Design review of a minibinder against a DUF3168 domain-containing protein

The target was a DUF3168 domain-containing protein from Bacillota, or possibly one domain of it. Its binding site consisted mostly of loops, with hydrophobic side chains set among acidic ones.

Target sequence: MDAVDLYNNIYSVLANDEDVLNYLGIGASANDLTKEMHLQKRAKPLNIVDHIPLIAFYAPPGGERERGNELVYNTPFRFDIYTNDDVNLAHQIAKRIVALFEGKLMPFQGMENFESKFVTMYESDSGLQNAYCFTVVMQMSVSLDTDDC

Starting binder, 92 residues: HLSKKETKKLFQKYLRNIIDLSKYLIKRIRRQHKKGKKFSDEEIELILKIFERPAEKQLELFKKRAKDPEKAKRFEEVRQKLKEDLEREARQ

Folding the sequences together gives this model.
């Protein structure tokens, strides 16, 4: 499994979705740099105050091969949504993330996405006094490069 | 250069991989049908592609390692049958 391809494919889904970009306050016409500041492929986002609302996303521990399937890798994928103390906006973004991935057939590049399914969502500590953080966890089932020998 | 025994073992490994992938995808198709989903032609094409790319890679890896044209041909025949089964399931 190529983690770079997984992160880039998830980024592409988010960065090409008009509703996500509108919720982030940057609009569908935002340039690549602006999108990257509001859609960060990492657990610890940079410059939160300057780029809120933003989504930080990454694969936490717990990925494993599908039982009885050498070609299928199942991994959790976490989306941390930061807003400027706007609980409703964070939940709207969470709802959109689930809608984009839940049960969808996704044409990924460099790998295949066999299924994405919702696992859980919950409030997280933002580490900032006036920022709200809401977390969505999805399970991503993707192709695994099996030539390990 | 692999022995006959090593080639057979490798063939069975890679073939098992694509058979198991096909079964996995059929299970997902059947679950979606139970929820009332009908797949469009475009969606069926994507389902077949999702199987085809990993399956072609398994055949490619077998060819590189075993260099056995007869088993590669049999592998291709199974791959095509699995694709046909998958398409038939998706169209139901």
């Amino acid at each position: 499994m190529d983690a770079v391809d997984l992160y880039n494919n998830i980024y592409s889904v988010l960065a090409n979705d008009e509703d996500v970009l509108n919720y982030l306050g940057i609009g569908a016409s935002a340039n690549d740099l602006t999108k990257e500041m509001h859609l960060q492929k990492r657990a610890k986002p940079l410059n939160i105050v300057d780029h809120i609302p933003l989504i930080a996303f990454y694969a936490p521990p717990g990925g494993e091969r599908e039982r009885g399937n050498e070609l299928v890798y199942n991994t959790p994928f976490r989306f941390d949504i930061y807003t400027n103390d706007d609980v409703n906006l964070a939940h709207q973004i969470a709802k959109r993330i689930v809608a984009l991935f839940e049960g969808k057939l996704m044409p990924f590049q460099g790998m295949e996405n066999f299924e994405s399914k919702f696992v859980t969502m919950y409030e997280s500590d933002s580490g900032l006094q006036n920022a709200y953080c809401f977390t969505v966890v999805m399970q991503m089932s993707v192709s695994l490069d099996t030539d390990d020998c | 250069h692999l022995s006959k025994k090593e080639t057979k073992k490798l063939f069975q490994k890679y073939l098992r991989n694509i058979i198991d992938l096909s079964k996995y995808l059929i299970k997902r198709i059947r679950r979606q049908h139970k929820k009332g989903k009908k797949f469009s032609d475009e969606e069926i094409e994507l389902i077949l592609k999702i199987f085809e790319r990993p399956a072609e890679k398994q055949l490619e890896l077998f060819k590189k390692r075993a260099k056995d044209p007869e088993k590669a041909k049999r592998f291709e025949e199974v791959r095509q049958k699995l694709k046909e089964d998958l398409e038939r399931e998706a169209r139901q």

Nothing was tested at the bench, so all structures and effects on binding here are model predictions.

At the start, binder helix 1 laid N17, L21, Y24 and L25 across a surface including target L71 and F114, while binder R28 and R31 paired with target E115. Helix 2 ran from target L105 and P107 past E112 to D145 and D147. Each variant was made from the running best and compared with it.

1. R28Y/L46V was computed to be neutral, and the starting design remained the running best. Tyrosine traded the salt bridge with target E115 for a hydrogen bond to the G103 backbone and packing against L105, while still touching E115. The shorter valine no longer reached target P107. Gains and losses may have cancelled.

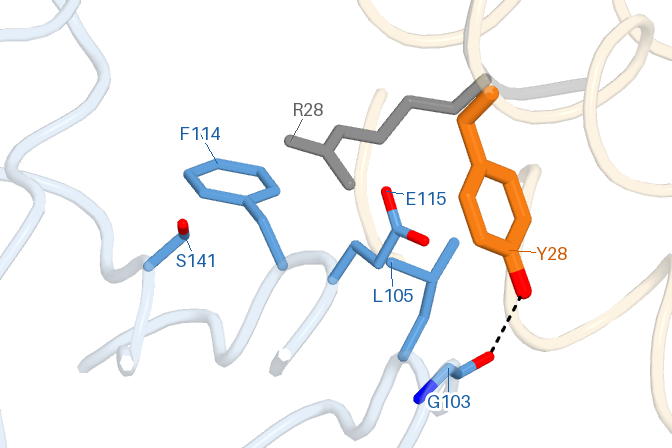
R28Y near target G103, L105 and E115, with the old side chain gray, the new one orange and target residues blue. Each close-up shows one of several predicted models, with close polar atoms joined by dashes; the text counts only contacts that most of the models share.

2. P54F/L61H was computed to be unfavorable and was dropped. Proline had rested on target E112 and F114, whereas phenylalanine lay against L71 and S143. Binder L21 lost target L71, suggesting that the ring displaced existing packing. Histidine kept leucine's contact with target D147 and added a hydrogen bond to D145.

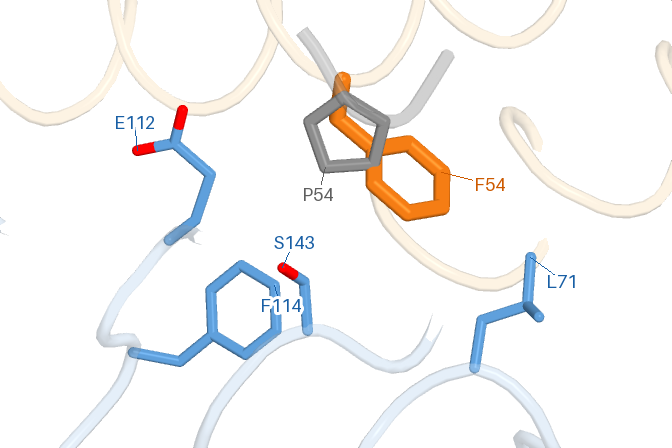
P54F among target L71, E112, F114 and S143.

3. I50M/R65K, computed to be favorable, became the running best. Isoleucine had touched target F114, and the longer, flexible methionine spanned both L105 and F114. Lysine preserved the salt bridge to target D147. Better hydrophobic coverage was the likelier explanation, although neither mutation was tried alone.

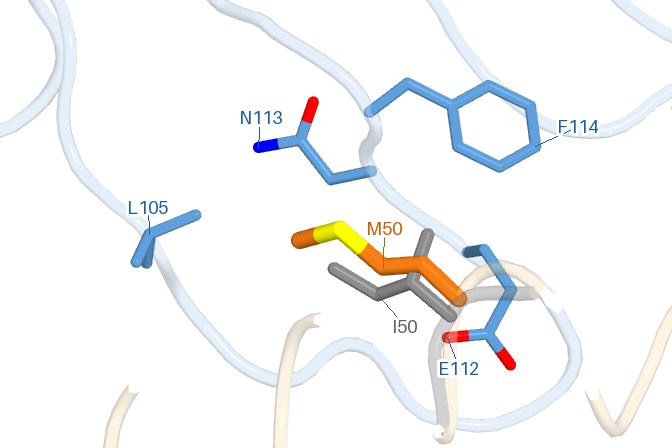
I50M beside target L105 and F114.

4. For N17S/E43Y/R53P, the computed effect was strongly unfavorable. Serine kept target L71 but lost E70, and tyrosine touched target L105 as glutamate had. Proline removed the salt bridge to target E112 and, lacking a backbone amide hydrogen, may also have disturbed binder helix 2.

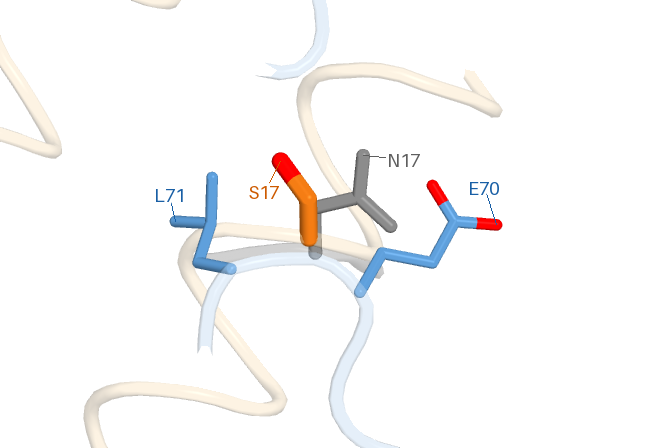
N17S beside target E70 and L71.

5. M50K/P54S was also computed to be strongly unfavorable. Lysine formed a salt bridge with target E112 and hydrogen bonds to the M106 and N113 backbones, but gave up L105. Serine only grazed the target. The new polar contacts perhaps could not repay the cost of partly burying a charge beside hydrophobic residues.

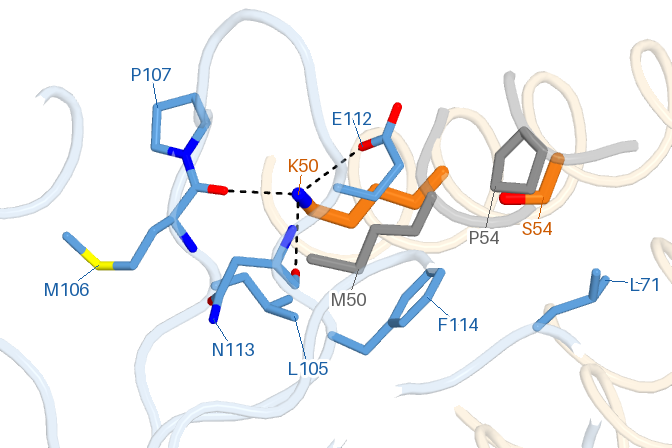
M50K/P54S with target L105, M106, E112, N113 and F114.

6. R28E/Q58R was computed to be highly unfavorable. At binder position 28, a salt bridge with target E115 became a close approach of negative charges. Arginine at 58 kept target L71 and paired with D145, which apparently did not offset the repulsion.

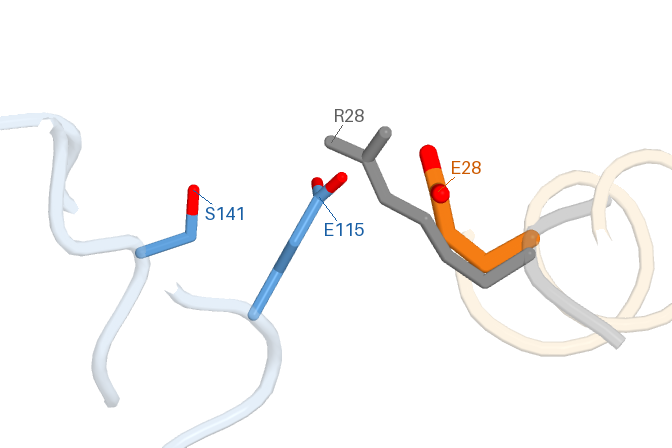
R28E near target E115 and S141.

7. N17R/Y24Q/L46Y had a strongly unfavorable computed effect, and the binder could not be placed reliably. The original residues had covered target E70 and L71, then E66, V72 and F114, and finally L105 and P107. Losing the aromatic ring of binder Y24 was a plausible cost, but no new contacts could be assessed.

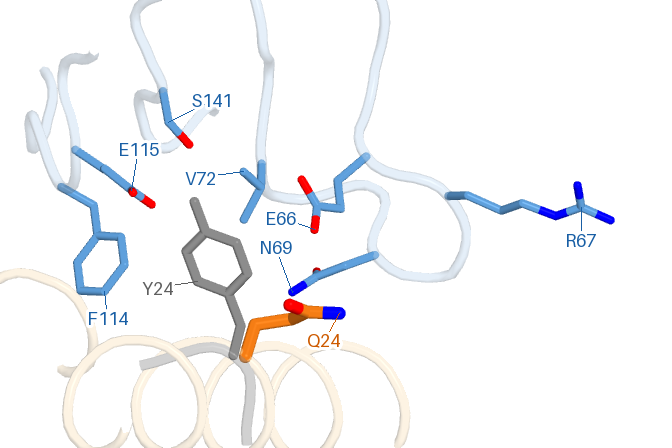
Y24Q with target E66, V72 and F114.

8. R28E/L46M was computed to be very unfavorable. Methionine retained leucine's contacts with target L105 and P107 and added M106, while glutamate again faced target E115. Binder K57 also lost its salt bridge to target D145. Together with variant 6, this pointed to charge repulsion as the shared problem.

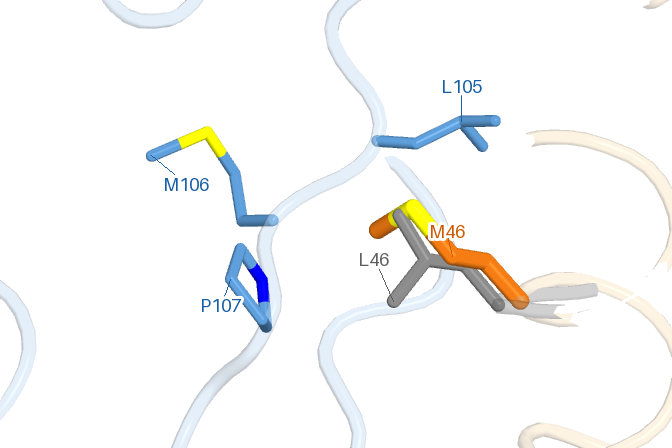
L46M beside target L105, M106 and P107.

9. R28Y/I47A/K81A was computed to be favorable and was carried forward alongside I50M/R65K. Tyrosine again replaced the salt bridge with a hydrogen bond to the target G103 backbone and packing on L105 and E115. Alanine at 47 largely withdrew from target L105, binder M50 gained target E112 and N113, and position 81 made no lasting contact before or after. Since R28Y also appeared in neutral variant 1, the accompanying mutations or the retention of binder L46 probably mattered.

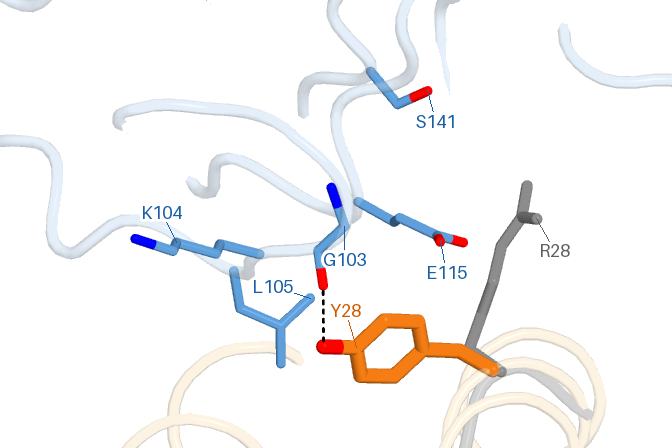
R28Y with target G103, K104, L105 and E115.

10. N17P/L25D/P54D was computed to be strongly unfavorable, with no dependable binding arrangement. It put proline into binder helix 1, a carboxylate where leucine had met target F114, and another where proline had met acidic target E112. Any of these could have disrupted the interface.

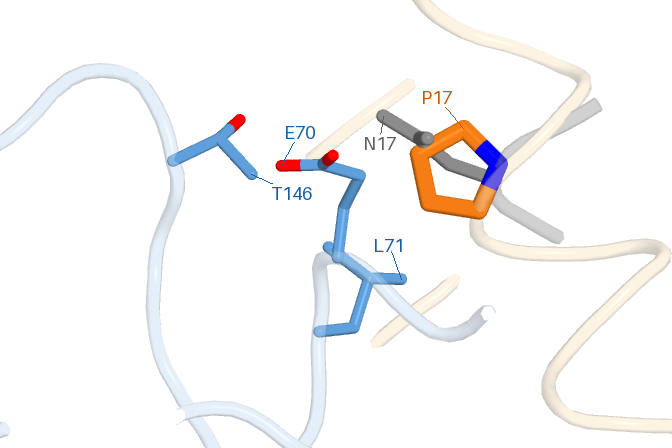
N17P, laid onto the earlier design's pose, near target E70, L71 and T146.

11. The computed result for N17W/Q32H/P54Y was highly unfavorable. Tryptophan kept target E70 and L71, and histidine stayed as peripheral as glutamine. Tyrosine at 54 touched target L71 instead of E112, and binder L21 lost L71, as in variant 2. Binder D20 also lost its backbone hydrogen bond to target N69, consistent with crowding around this loop.

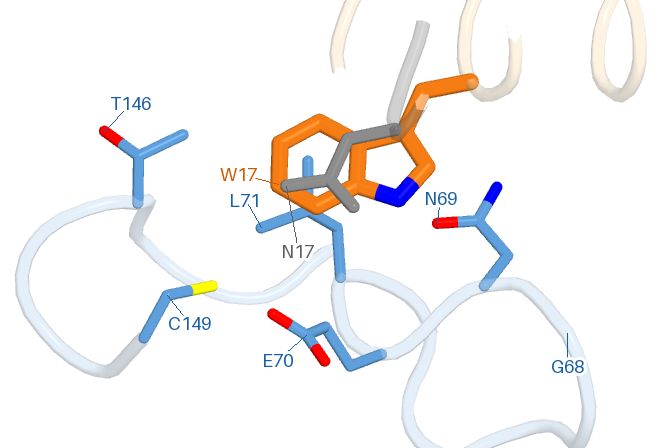
N17W beside target N69, E70, L71 and T146.

12. N17Y/Y28F was computed to be unfavorable. Tyrosine at 17 added target T146 to the E70 and L71 contacts. Phenylalanine still lay against target L105 and E115 but had no hydroxyl to bond with the G103 backbone. That loss, the added bulk at 17, or both may have been responsible.

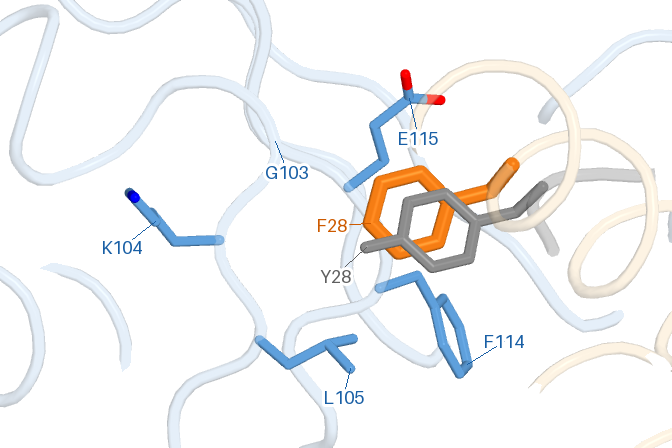
Y28F among target G103, L105 and E115.

13. N17D/K57L was computed to be strongly unfavorable, leaving the binder's placement uncertain. Aspartate resembles asparagine in size but would have brought a negative charge next to target E70. Binder K57 had only brushed target D145, though removing its positive charge near an acidic surface may have contributed.

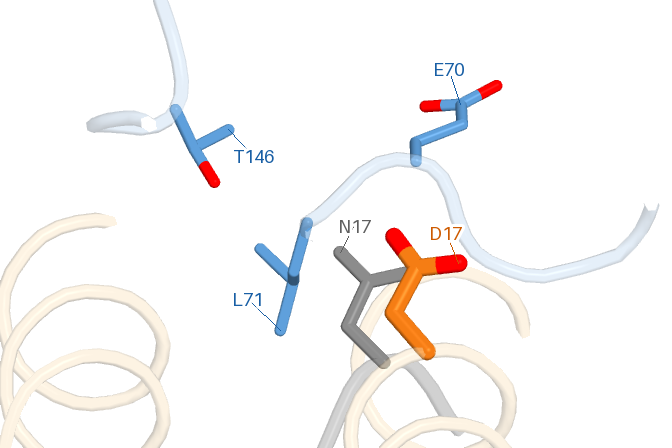
N17D with target E70, L71 and T146.

14. For Y14H/N17T, the outcome was computed to be very unfavorable. Threonine kept target E70 and L71 and even hydrogen-bonded to E70. Histidine lost a marginal contact with target D147, and binder R53 lost a salt bridge to target D145. These changes did not readily explain so large an effect, though threonine's low helix propensity might have played a part.

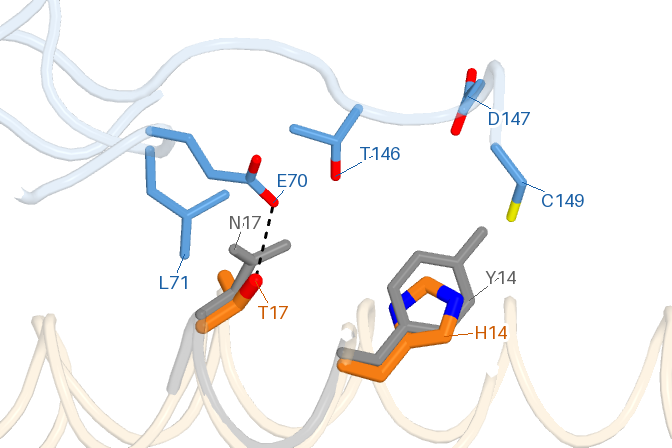
Y14H/N17T near target E70, L71 and D147.

15. L46Q/P54A/A81K was computed to be unfavorable. Glutamine kept target P107 but exchanged packing on L105 for a hydrogen bond to its backbone. Alanine lost target E112, the restored lysine stayed off the interface, and binder R53 again lost target D145. Reduced nonpolar packing was a possible cause.

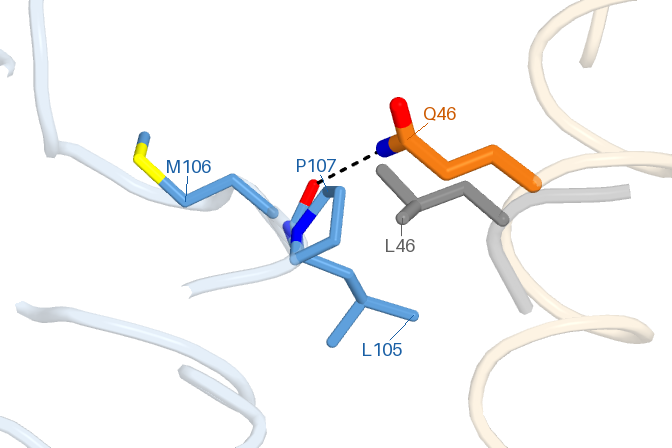
L46Q beside target L105, M106 and P107.

16. R31Q/Q32Y/L46Y had a strongly unfavorable computed outcome. Glutamine gave up the salt bridge with target E115, and tyrosine at 32 found no stable partner. Tyrosine at 46 added hydrogen bonds to the target M106 and N113 backbones, but binder Y28 lost its bond to target G103. The larger ring may have shifted the binder, compounding the lost charge pair.

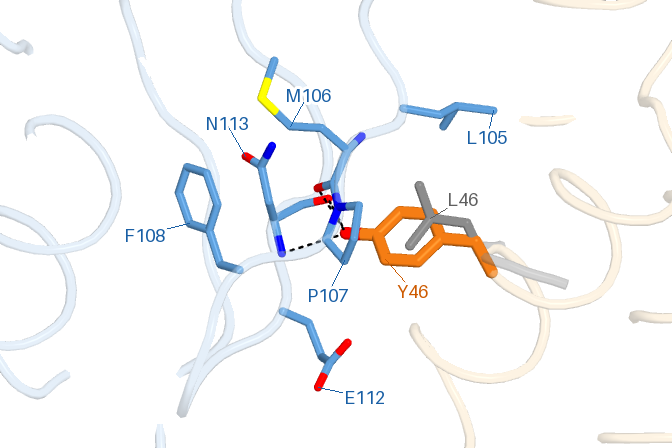
L46Y with target L105, M106, P107 and N113.

The overall best was variant 9, carrying R28Y/I47A/I50M/R65K/K81A. Relative to the start, these mutations together were computed to be strongly favorable.

Final binder: HLSKKETKKLFQKYLRNIIDLSKYLIKYIRRQHKKGKKFSDEEIELALKMFERPAEKQLELFKKKAKDPEKAKRFEEVRQALKEDLEREARQ

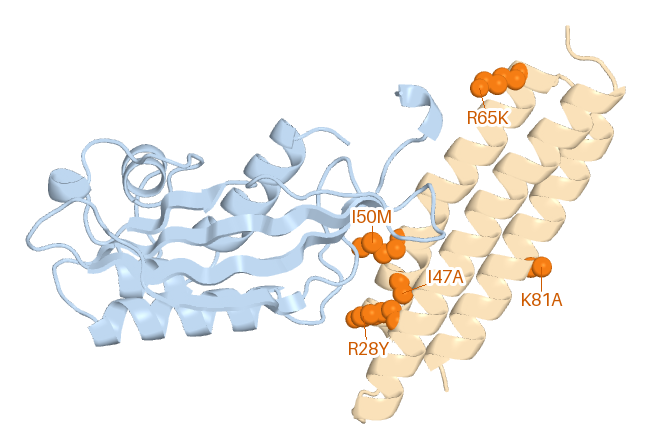
The final complex, with the target pale blue, the binder pale orange and side chains that differ from the start as orange spheres.

The predictions favored hydrophobic coverage of target L71, L105, P107 and F114, supplied by binder L21, Y24, L25, L46 and a flexible methionine at 50. At binder position 28, the best design used tyrosine, whose ring packed on target L105 while its hydroxyl could reach the G103 backbone. Around this center, positive binder residues met target acids: R31 with E115, R53 with E112 and D145, and K65 with D147. Binder Q58 added a hydrogen bond to target T146.

The predictions also favored keeping binder N17 and P54, since every variant replacing either fared worse, although always with other mutations present. With the same caveat, they argued against acidic side chains at binder positions 17, 25, 28 and 54, aromatic rings at 17 and 54, and polar or charged replacements at 46 and 50, even where these made new hydrogen bonds.